Engineer: The target is the exodeoxyribonuclease 7 small subunit from Bordetella bronchiseptica.

Target sequence: MASSKQADPQTDARPLPQDFETALAELESLVSAMENGTLPLEQSLSAYRRGVELARVCQDRLAQAEQQVKVLEGDLLRPLDPAALDDE

Starting minibinder sequence: SFAKIFKKLIKALKSGDSESMEKIVKIARAYLVLYAFQKLVFGDSDDEEDKLFKELSKLAKKQEKKIKKKKKKQ

Predicted starting complex, target first:
């Protein structure tokens, strides 16, 4: 009972989608839920953590997409979170 | 910054060729969602970024409708 590692029904433990369109759709849904302001504190924290991971998936796929579109001239992508620069 | 990214995407949506337009719209939508999430999480708000966000949103929707109409006619 003292362990905080135990998942509960409100904690999102699902595997992260690696598909760009799926990850983006889920992130958009999270943003809508957070904007509505109806999430309790625990659910807001879970949405934040999941959203950071989803955003990272989207950024990785965007880097690939940008290289295929000449009009954009590359280097559009910036990390969303400065901490991401320090992690592998 | 998002302002630089949004300006480039707006330009691309106005001048991109039809073969690239579907990819440009996908990229634009992704950045719009990423901006909205980062704004919620970090609480940063810049009047220039918000103005460009609205303009990019409008252009991306317009081009998405065009793409859907072309596919339906083919």
């Amino acid at each position: 009972m003292a362990s905080s590692k135990q998942a509960d029904p409100q904690t999102d433990a699902r595997p992260l989608p690696q598909d760009f369109e799926t990850a983006l759709a889920e992130l958009e849904s999270l943003v809508s839920a957070m904007e509505n302001g109806t999430l309790p504190l625990e659910q807001s924290l879970s949405a934040y953590r999941r959203g950071v991971e989803l955003a990272r998936v989207c950024q990785d796929r965007l880097a690939q997409a940008e290289q295929q579109v000449k009009v954009l001239e590359g280097d559009l992508l910036r990390p969303l979170d400065p901490a991401a620069l320090d992690d592998e | 910054s998002f302002a630089k990214i949004f300006k480039k995407l707006i330009k691309a949506l106005k001048s991109g060729d039809s073969e690239s337009m579907e990819k440009i719209v996908k990229i634009a939508r992704a950045y719009l969602v990423l901006y909205a999430f980062q704004k919620l999480v970090f609480g940063d708000s810049d009047d220039e970024e918000d103005k460009l966000f609205k303009e990019l949103s409008k252009l991306a929707k317009k081009q998405e409708k065009k793409i859907k109409k072309k596919k339906k006619k083919q």

Analyst: All structures and binding effects here are computed estimates, which only experiments could confirm.

Engineer: The first trial makes L34R and F37M in the binder's second helix. What happens?

Analyst: The design ranks far lower. Originally, binder Leu34 rests against target Ala55 and Gln59, while binder Phe37 covers target Leu27, Val31, Met34, Gly51 and Val52. The variant has no reliable placement. Putting a charge on this largely nonpolar surface and removing the ring could both be costly.

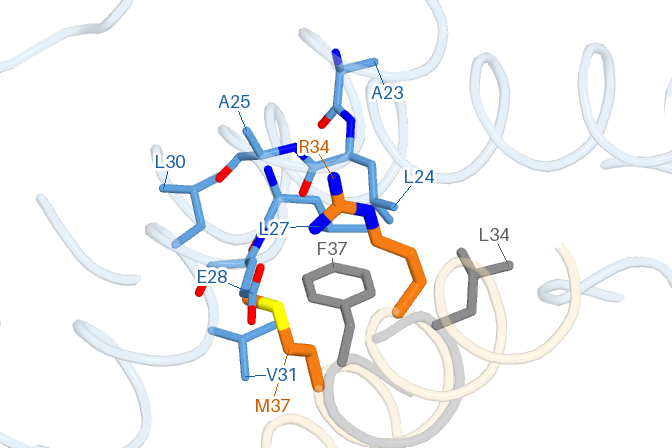
L34R and F37M overlaid on the earlier pose near target Leu24, Leu27 and Val31, with old side chains gray, new ones orange and target residues blue. Here and below, any dashes link polar atoms that lie close in one sampled model; the description keeps to bonds found in a majority of the models.

Engineer: What about Y31F with V33I?

Analyst: Predicted binding is much weaker. Binder Tyr31 hydrogen-bonds to target Glu66 and the backbone of Leu77. Phenylalanine lacks the hydroxyl and makes only nonpolar contacts, with target Leu62, Leu72 and Leu76. Binder Ile33 keeps valine's partners, target Leu24, Leu27 and Glu28, while binder Lys8 leaves target Leu76. The lost hydrogen bonds may matter, but so may the extra bulk at 33.

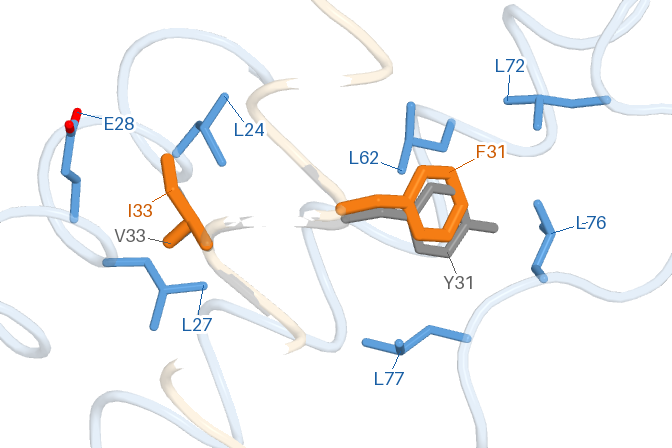
Y31F and V33I with target Leu24, Leu27, Glu28, Leu62, Leu72, Leu76 and Leu77.

Engineer: How do V33K, L34Y and V41I fare together?

Analyst: Predicted affinity falls sharply, and the binder's position becomes uncertain. Lysine brings a charge to where binder Val33 meets target Leu24 and Leu27, and tyrosine may crowd target Ala55. Binder Val41, which touches target Tyr48, changes more mildly, but the effects cannot be separated.

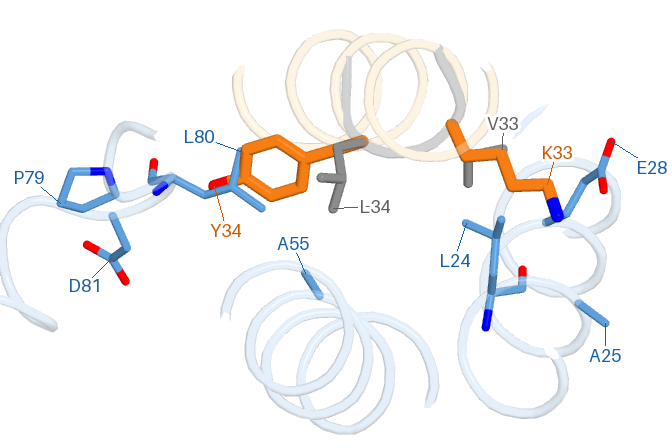
L34Y and V33K superimposed on the earlier pose, near target Leu24, Glu28 and Ala55.

Engineer: And A30G with L40V?

Analyst: This design ranks higher and becomes the baseline, carrying both mutations forward. Binder Ala30 sits against target Phe20, Leu24 and Leu62, which glycine only grazes. At binder position 40, leucine touches target Val31 and Glu35, whereas valine touches Met34 and Glu35. Binder Lys8 loses target Leu76. Smaller side chains may let the helix settle more comfortably, though the contacts do not clearly explain the gain.

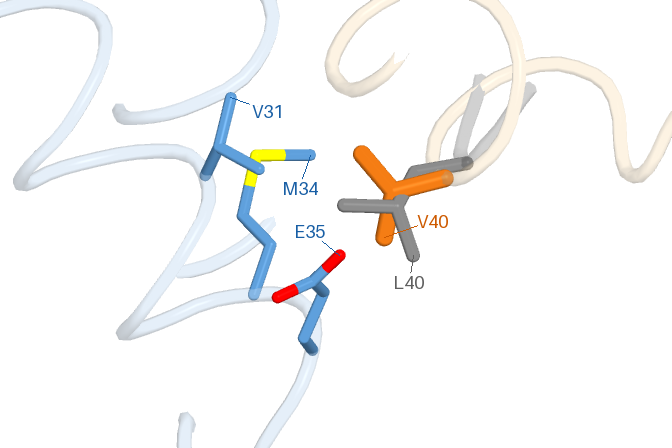
L40V beside target Val31, Met34 and Glu35.

Engineer: What do K26N and L34F do to that baseline?

Analyst: The modelled interaction gets weaker. Binder Lys26 forms a salt bridge with target Glu21, which the shorter, neutral asparagine loses. Binder Phe34 reaches more broadly than leucine, adding target Leu27, Cys58 and Leu62. Some contacts appear elsewhere too, but binder Tyr31 loses target Leu62 and binder Phe37 loses target Ala55. The ring may be displacing its neighbors, and its wider reach does not rescue the pair.

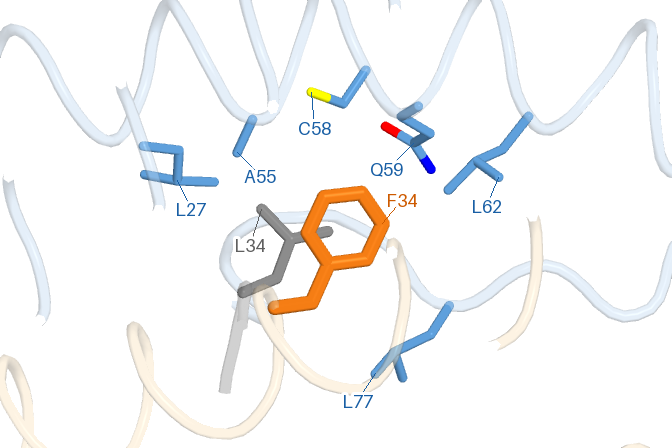
L34F among target Leu27, Ala55, Cys58, Gln59 and Leu62.

Engineer: Suppose the binder takes Y31I, L34R and A36Y.

Analyst: That combination is computed to be highly unfavorable, with no dependable binding arrangement. In the baseline, binder Tyr31 leans on target Leu62, Leu34 meets target Ala55 and Gln59, and Ala36 just brushes target Val31. Arginine at 34 again accompanies a steep decline, suggesting that charge fits poorly there, although other mutations come with it both times.

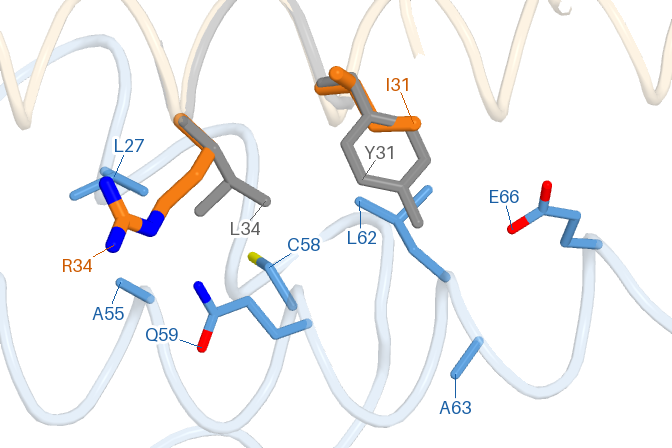
L34R and Y31I laid over the earlier pose, near target Ala55, Gln59, Leu62 and Glu66.

Engineer: What comes of I27T with V40L?

Analyst: Predicted affinity falls. Binder Ile27 spans target Leu62, Ala65, Glu66 and Val69, but the smaller, more polar threonine retains only Leu62. Binder Lys23 also loses target Val69. Restoring leucine at 40 trades target Met34 back for Val31. Reduced nonpolar coverage at 27 is a plausible cause, and the reversion may contribute.

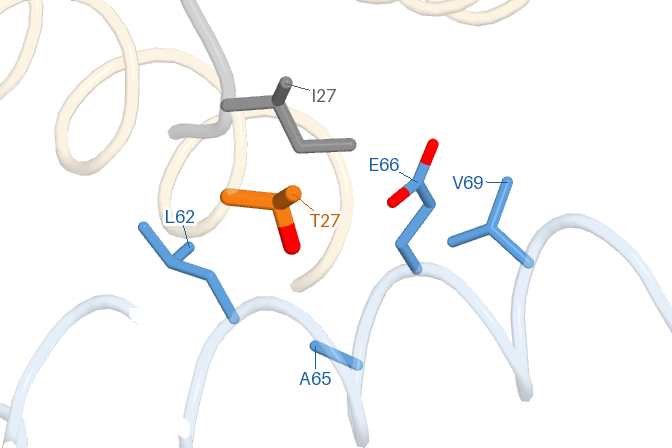
I27T facing target Leu62, Ala65, Glu66 and Val69.

Engineer: How about K23L, I27F and F37R?

Analyst: The variant ranks far below the baseline and cannot be placed with confidence. Binder Lys23 and Ile27 both lie against target Val69 in the baseline, and a rigid ring at 27 might not fit. Replacing binder Phe37 looks especially costly, since target Leu27, Val31, Gly51, Val52 and Ala55 offer nothing to offset a buried positive charge.

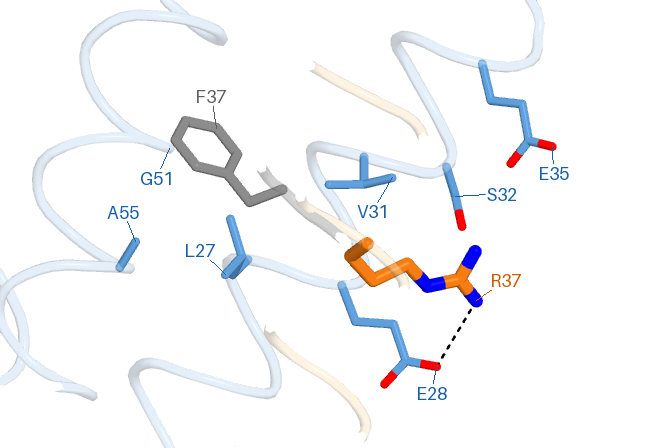
F37R with target Leu27, Glu28, Val31, Gly51 and Ala55.

Engineer: What is the result of S20V, I24F and Y31W?

Analyst: Predicted binding is about the same, so the baseline stays. Binder Ser20 only skims target Leu72 and Glu73, and valine finds no lasting partner. Binder Phe24 touches target Val69 just as isoleucine does. Binder Trp31 keeps target Leu62 and adds a hydrogen bond to Glu66. An aromatic ring with a hydrogen-bond donor seems acceptable at 31, though opposing effects could be cancelling.

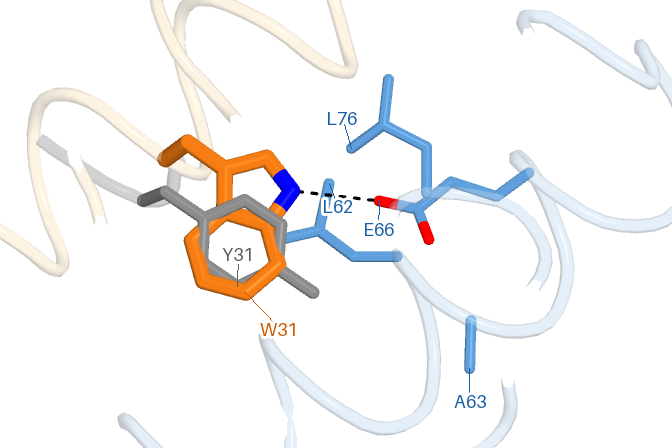
Y31W next to target Leu62, Ala63, Glu66 and Leu76.

Engineer: And R29E together with V33D?

Analyst: The modelled interaction gets far weaker, leaving no trustworthy pose. Binder Arg29 sits loosely by target Leu24 and Glu28, and binder Val33 contacts target Leu24, Leu27 and Glu28. Both mutations put negative charge near Glu28, so repulsion is likely. Aspartate is also a poor partner for the leucines.

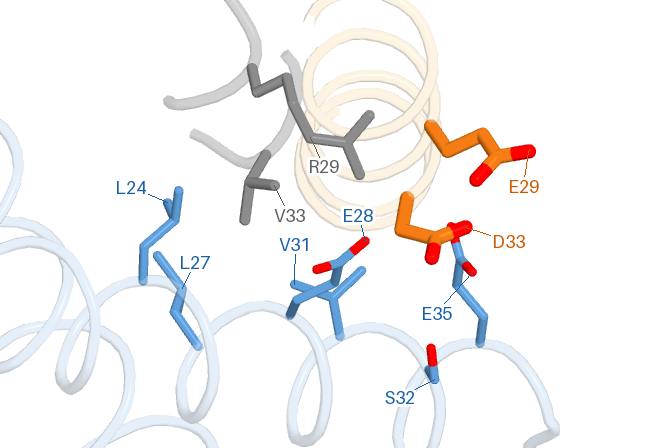
R29E and V33D overlaid on the earlier pose, near target Leu24, Leu27 and Glu28.

Engineer: Where do S20L, A36E and F37Y leave the design?

Analyst: Far lower in the ranking. Binder Leu20 gains contact with target Val69 and Leu72, while binder Glu36, like alanine, hardly reaches target Val31. Binder Tyr37 hydrogen-bonds to the backbone of target Tyr48 and Val52 but gives up phenylalanine's packing against Val52 and Ala55. The binder shifts, separating its Lys23 from target Val69 and its Leu34 from target Gln59. Accommodating the hydroxyl may drive that shift, and Glu36 may suit the acidic surroundings poorly.

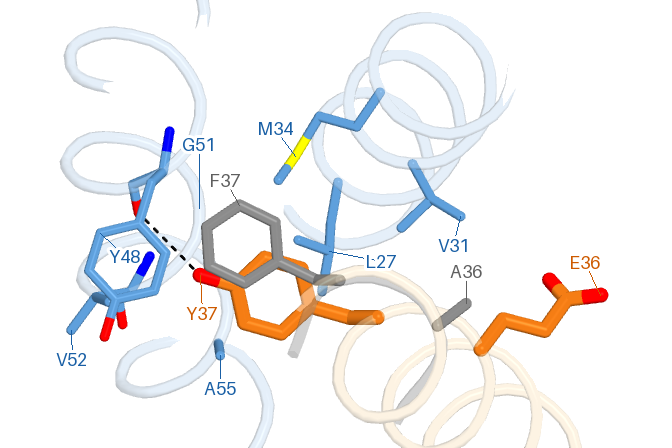
F37Y and A36E with target Leu27, Val31, Tyr48, Gly51, Val52 and Ala55.

Engineer: What happens with S15N, L34I and A36R?

Analyst: Predicted affinity rises, and the baseline takes on all three. Where binder Ala36 barely reaches the target, arginine forms salt bridges with target Glu28 and Glu35, hydrogen-bonds to Ser32 and lies along Val31. Its long chain and charged tip suit this acidic edge, making it the likeliest contributor, though it is not tested alone. Binder Ile34 exchanges target Ala55 for Cys58 and keeps Gln59. Neither serine nor asparagine at 15 makes steady contact.

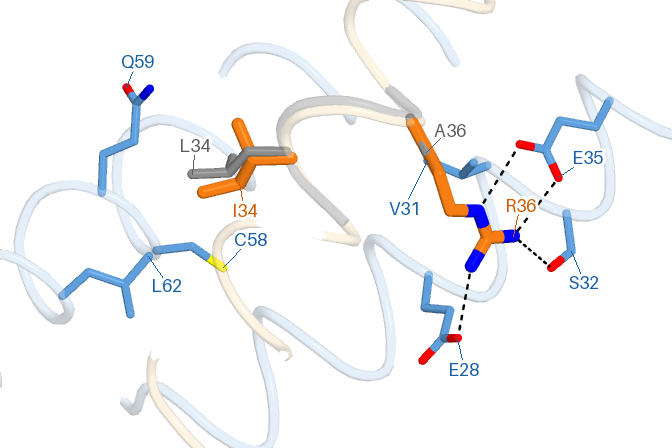
L34I and A36R with target Glu28, Val31, Ser32, Glu35, Cys58 and Gln59.

Engineer: From there, what do K23I, V33T and V41I do?

Analyst: They are computed to be unfavorable. Binder Lys23 now hydrogen-bonds to target Gln68, and isoleucine gives that up while keeping Val69 and adding Ala65. Binder Thr33 has valine's partners but brings a hydroxyl toward target Leu24 and Leu27. Binder Ile41 still meets target Tyr48. Elsewhere, binder Lys26 loses target Phe20 and binder Ile34 loses target Gln59. The polarity changes at 23 and 33 could each contribute.

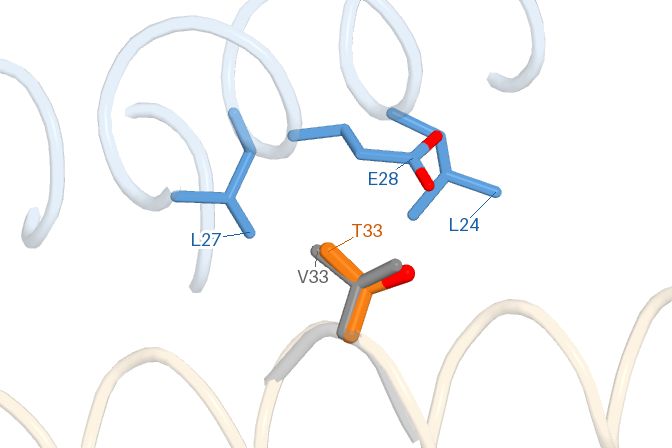
V33T against target Leu24, Leu27 and Glu28.

Engineer: How does the pair I27N and F37D do?

Analyst: Predicted binding is far weaker, and no convincing complex emerges. Binder Ile27 covers target Leu62, Ala65 and Glu66, and binder Phe37 covers the patch around target Leu27, Val31 and Val52. Short polar replacements probably leave both surfaces poorly covered, and aspartate is costly to remove from water.

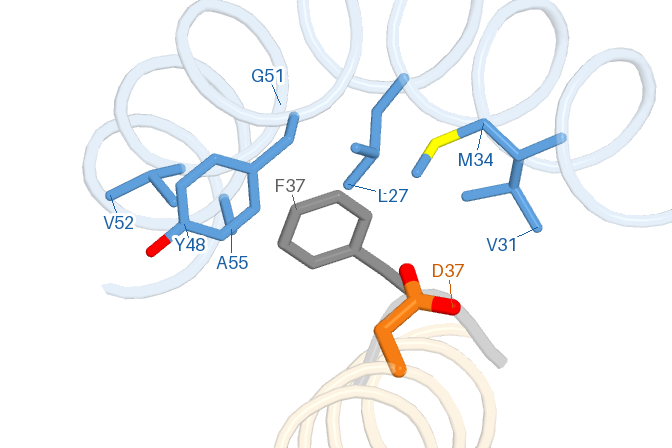
F37D superimposed on the earlier pose, near target Leu27, Val31, Gly51, Val52 and Ala55.

Engineer: What about K8F with Y31M?

Analyst: The design ranks lower. Binder Lys8, in the first helix, touches target Leu76 in this baseline, whereas phenylalanine meets Glu73. Binder Tyr31 currently rests on target Leu62 and Glu66 and hydrogen-bonds to the latter, but methionine keeps only Leu62. Binder Phe37 also loses target Ala55. Losing the ring and its donor at 31 may explain part of the decline.

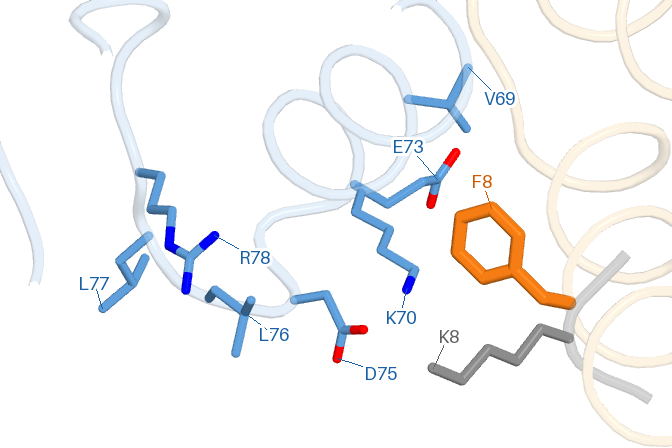
K8F near target Glu73, Asp75 and Leu76.

Engineer: And K8F and Y31M combined with G16V?

Analyst: Predicted affinity falls far below the baseline. Binder Gly16, in a loop, grazes target Glu73, while valine has no steady partner. Binder Phe8 and Met31 now only brush target Val69 and Leu62, respectively, and binder Phe37 again loses target Ala55. G16V is the sole difference from the preceding trial, so it appears to deepen the loss, perhaps because valine resists backbone angles that glycine adopts easily.

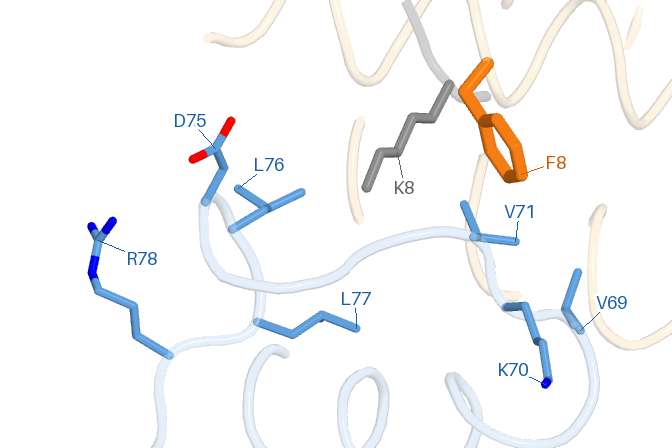
K8F with target Val69, Lys70, Leu76 and Leu77.

Engineer: What follows from I34T and R36V?

Analyst: The modelled interaction becomes much weaker, and the binder's placement is unresolved. Valine cannot reproduce binder Arg36's salt bridges to target Glu28 and Glu35 or its hydrogen bond to Ser32. Threonine offers less nonpolar surface than binder Ile34 does to target Cys58 and Gln59. Earlier baselines manage with alanine at 36, so the missing salt bridges are probably not the whole explanation.

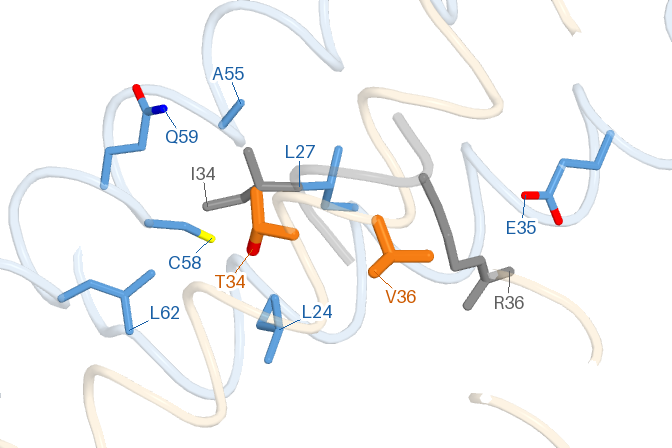
R36V and I34T laid over the earlier pose, near target Glu35, Cys58 and Gln59.

Engineer: Which design is best overall?

Analyst: The one carrying S15N, A30G, L34I, A36R and L40V. It ranks far higher than the start, and its interface is predicted with confidence.

Final sequence: SFAKIFKKLIKALKNGDSESMEKIVKIARGYLVIYRFQKVVFGDSDDEEDKLFKELSKLAKKQEKKIKKKKKKQ

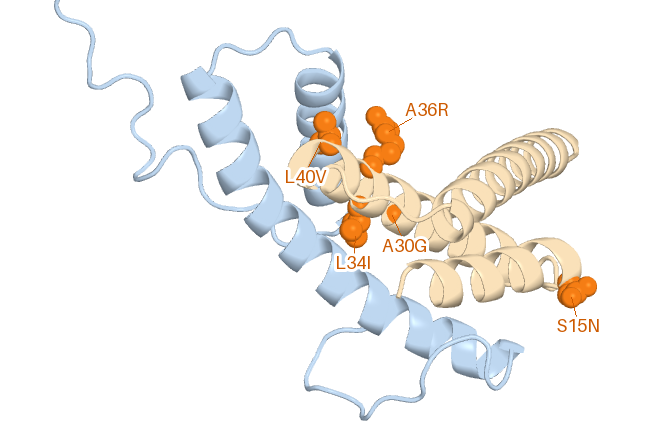
The final complex, with the target pale blue, the binder pale orange and the side chains that differ from the start as orange spheres.

Engineer: So what does this target want from a binder?

Analyst: The predictions favor a helix with a closely fitted nonpolar face, although the grouped mutations make individual preferences tentative. Binder Phe37 covers the patch around target Leu27, Val31 and Val52, Val33 meets target Leu24 and Leu27, and Ile27 meets target Leu62 and Ala65. Position 34 suits isoleucine or leucine, and 31 suits tyrosine, or possibly tryptophan, near target Glu66. Glycine at 30 and valine at 40 are favored as a pair.

Around that face, the predictions favor long, positive side chains: binder Arg36 for target Glu28 and Glu35, Lys26 for target Glu21, and Lys23 for target Gln68. They argue against charged or polar groups at 27, 33, 34 and 37, rings at 34, acidic residues near target Glu28, and valine in place of the binder's loop Gly16.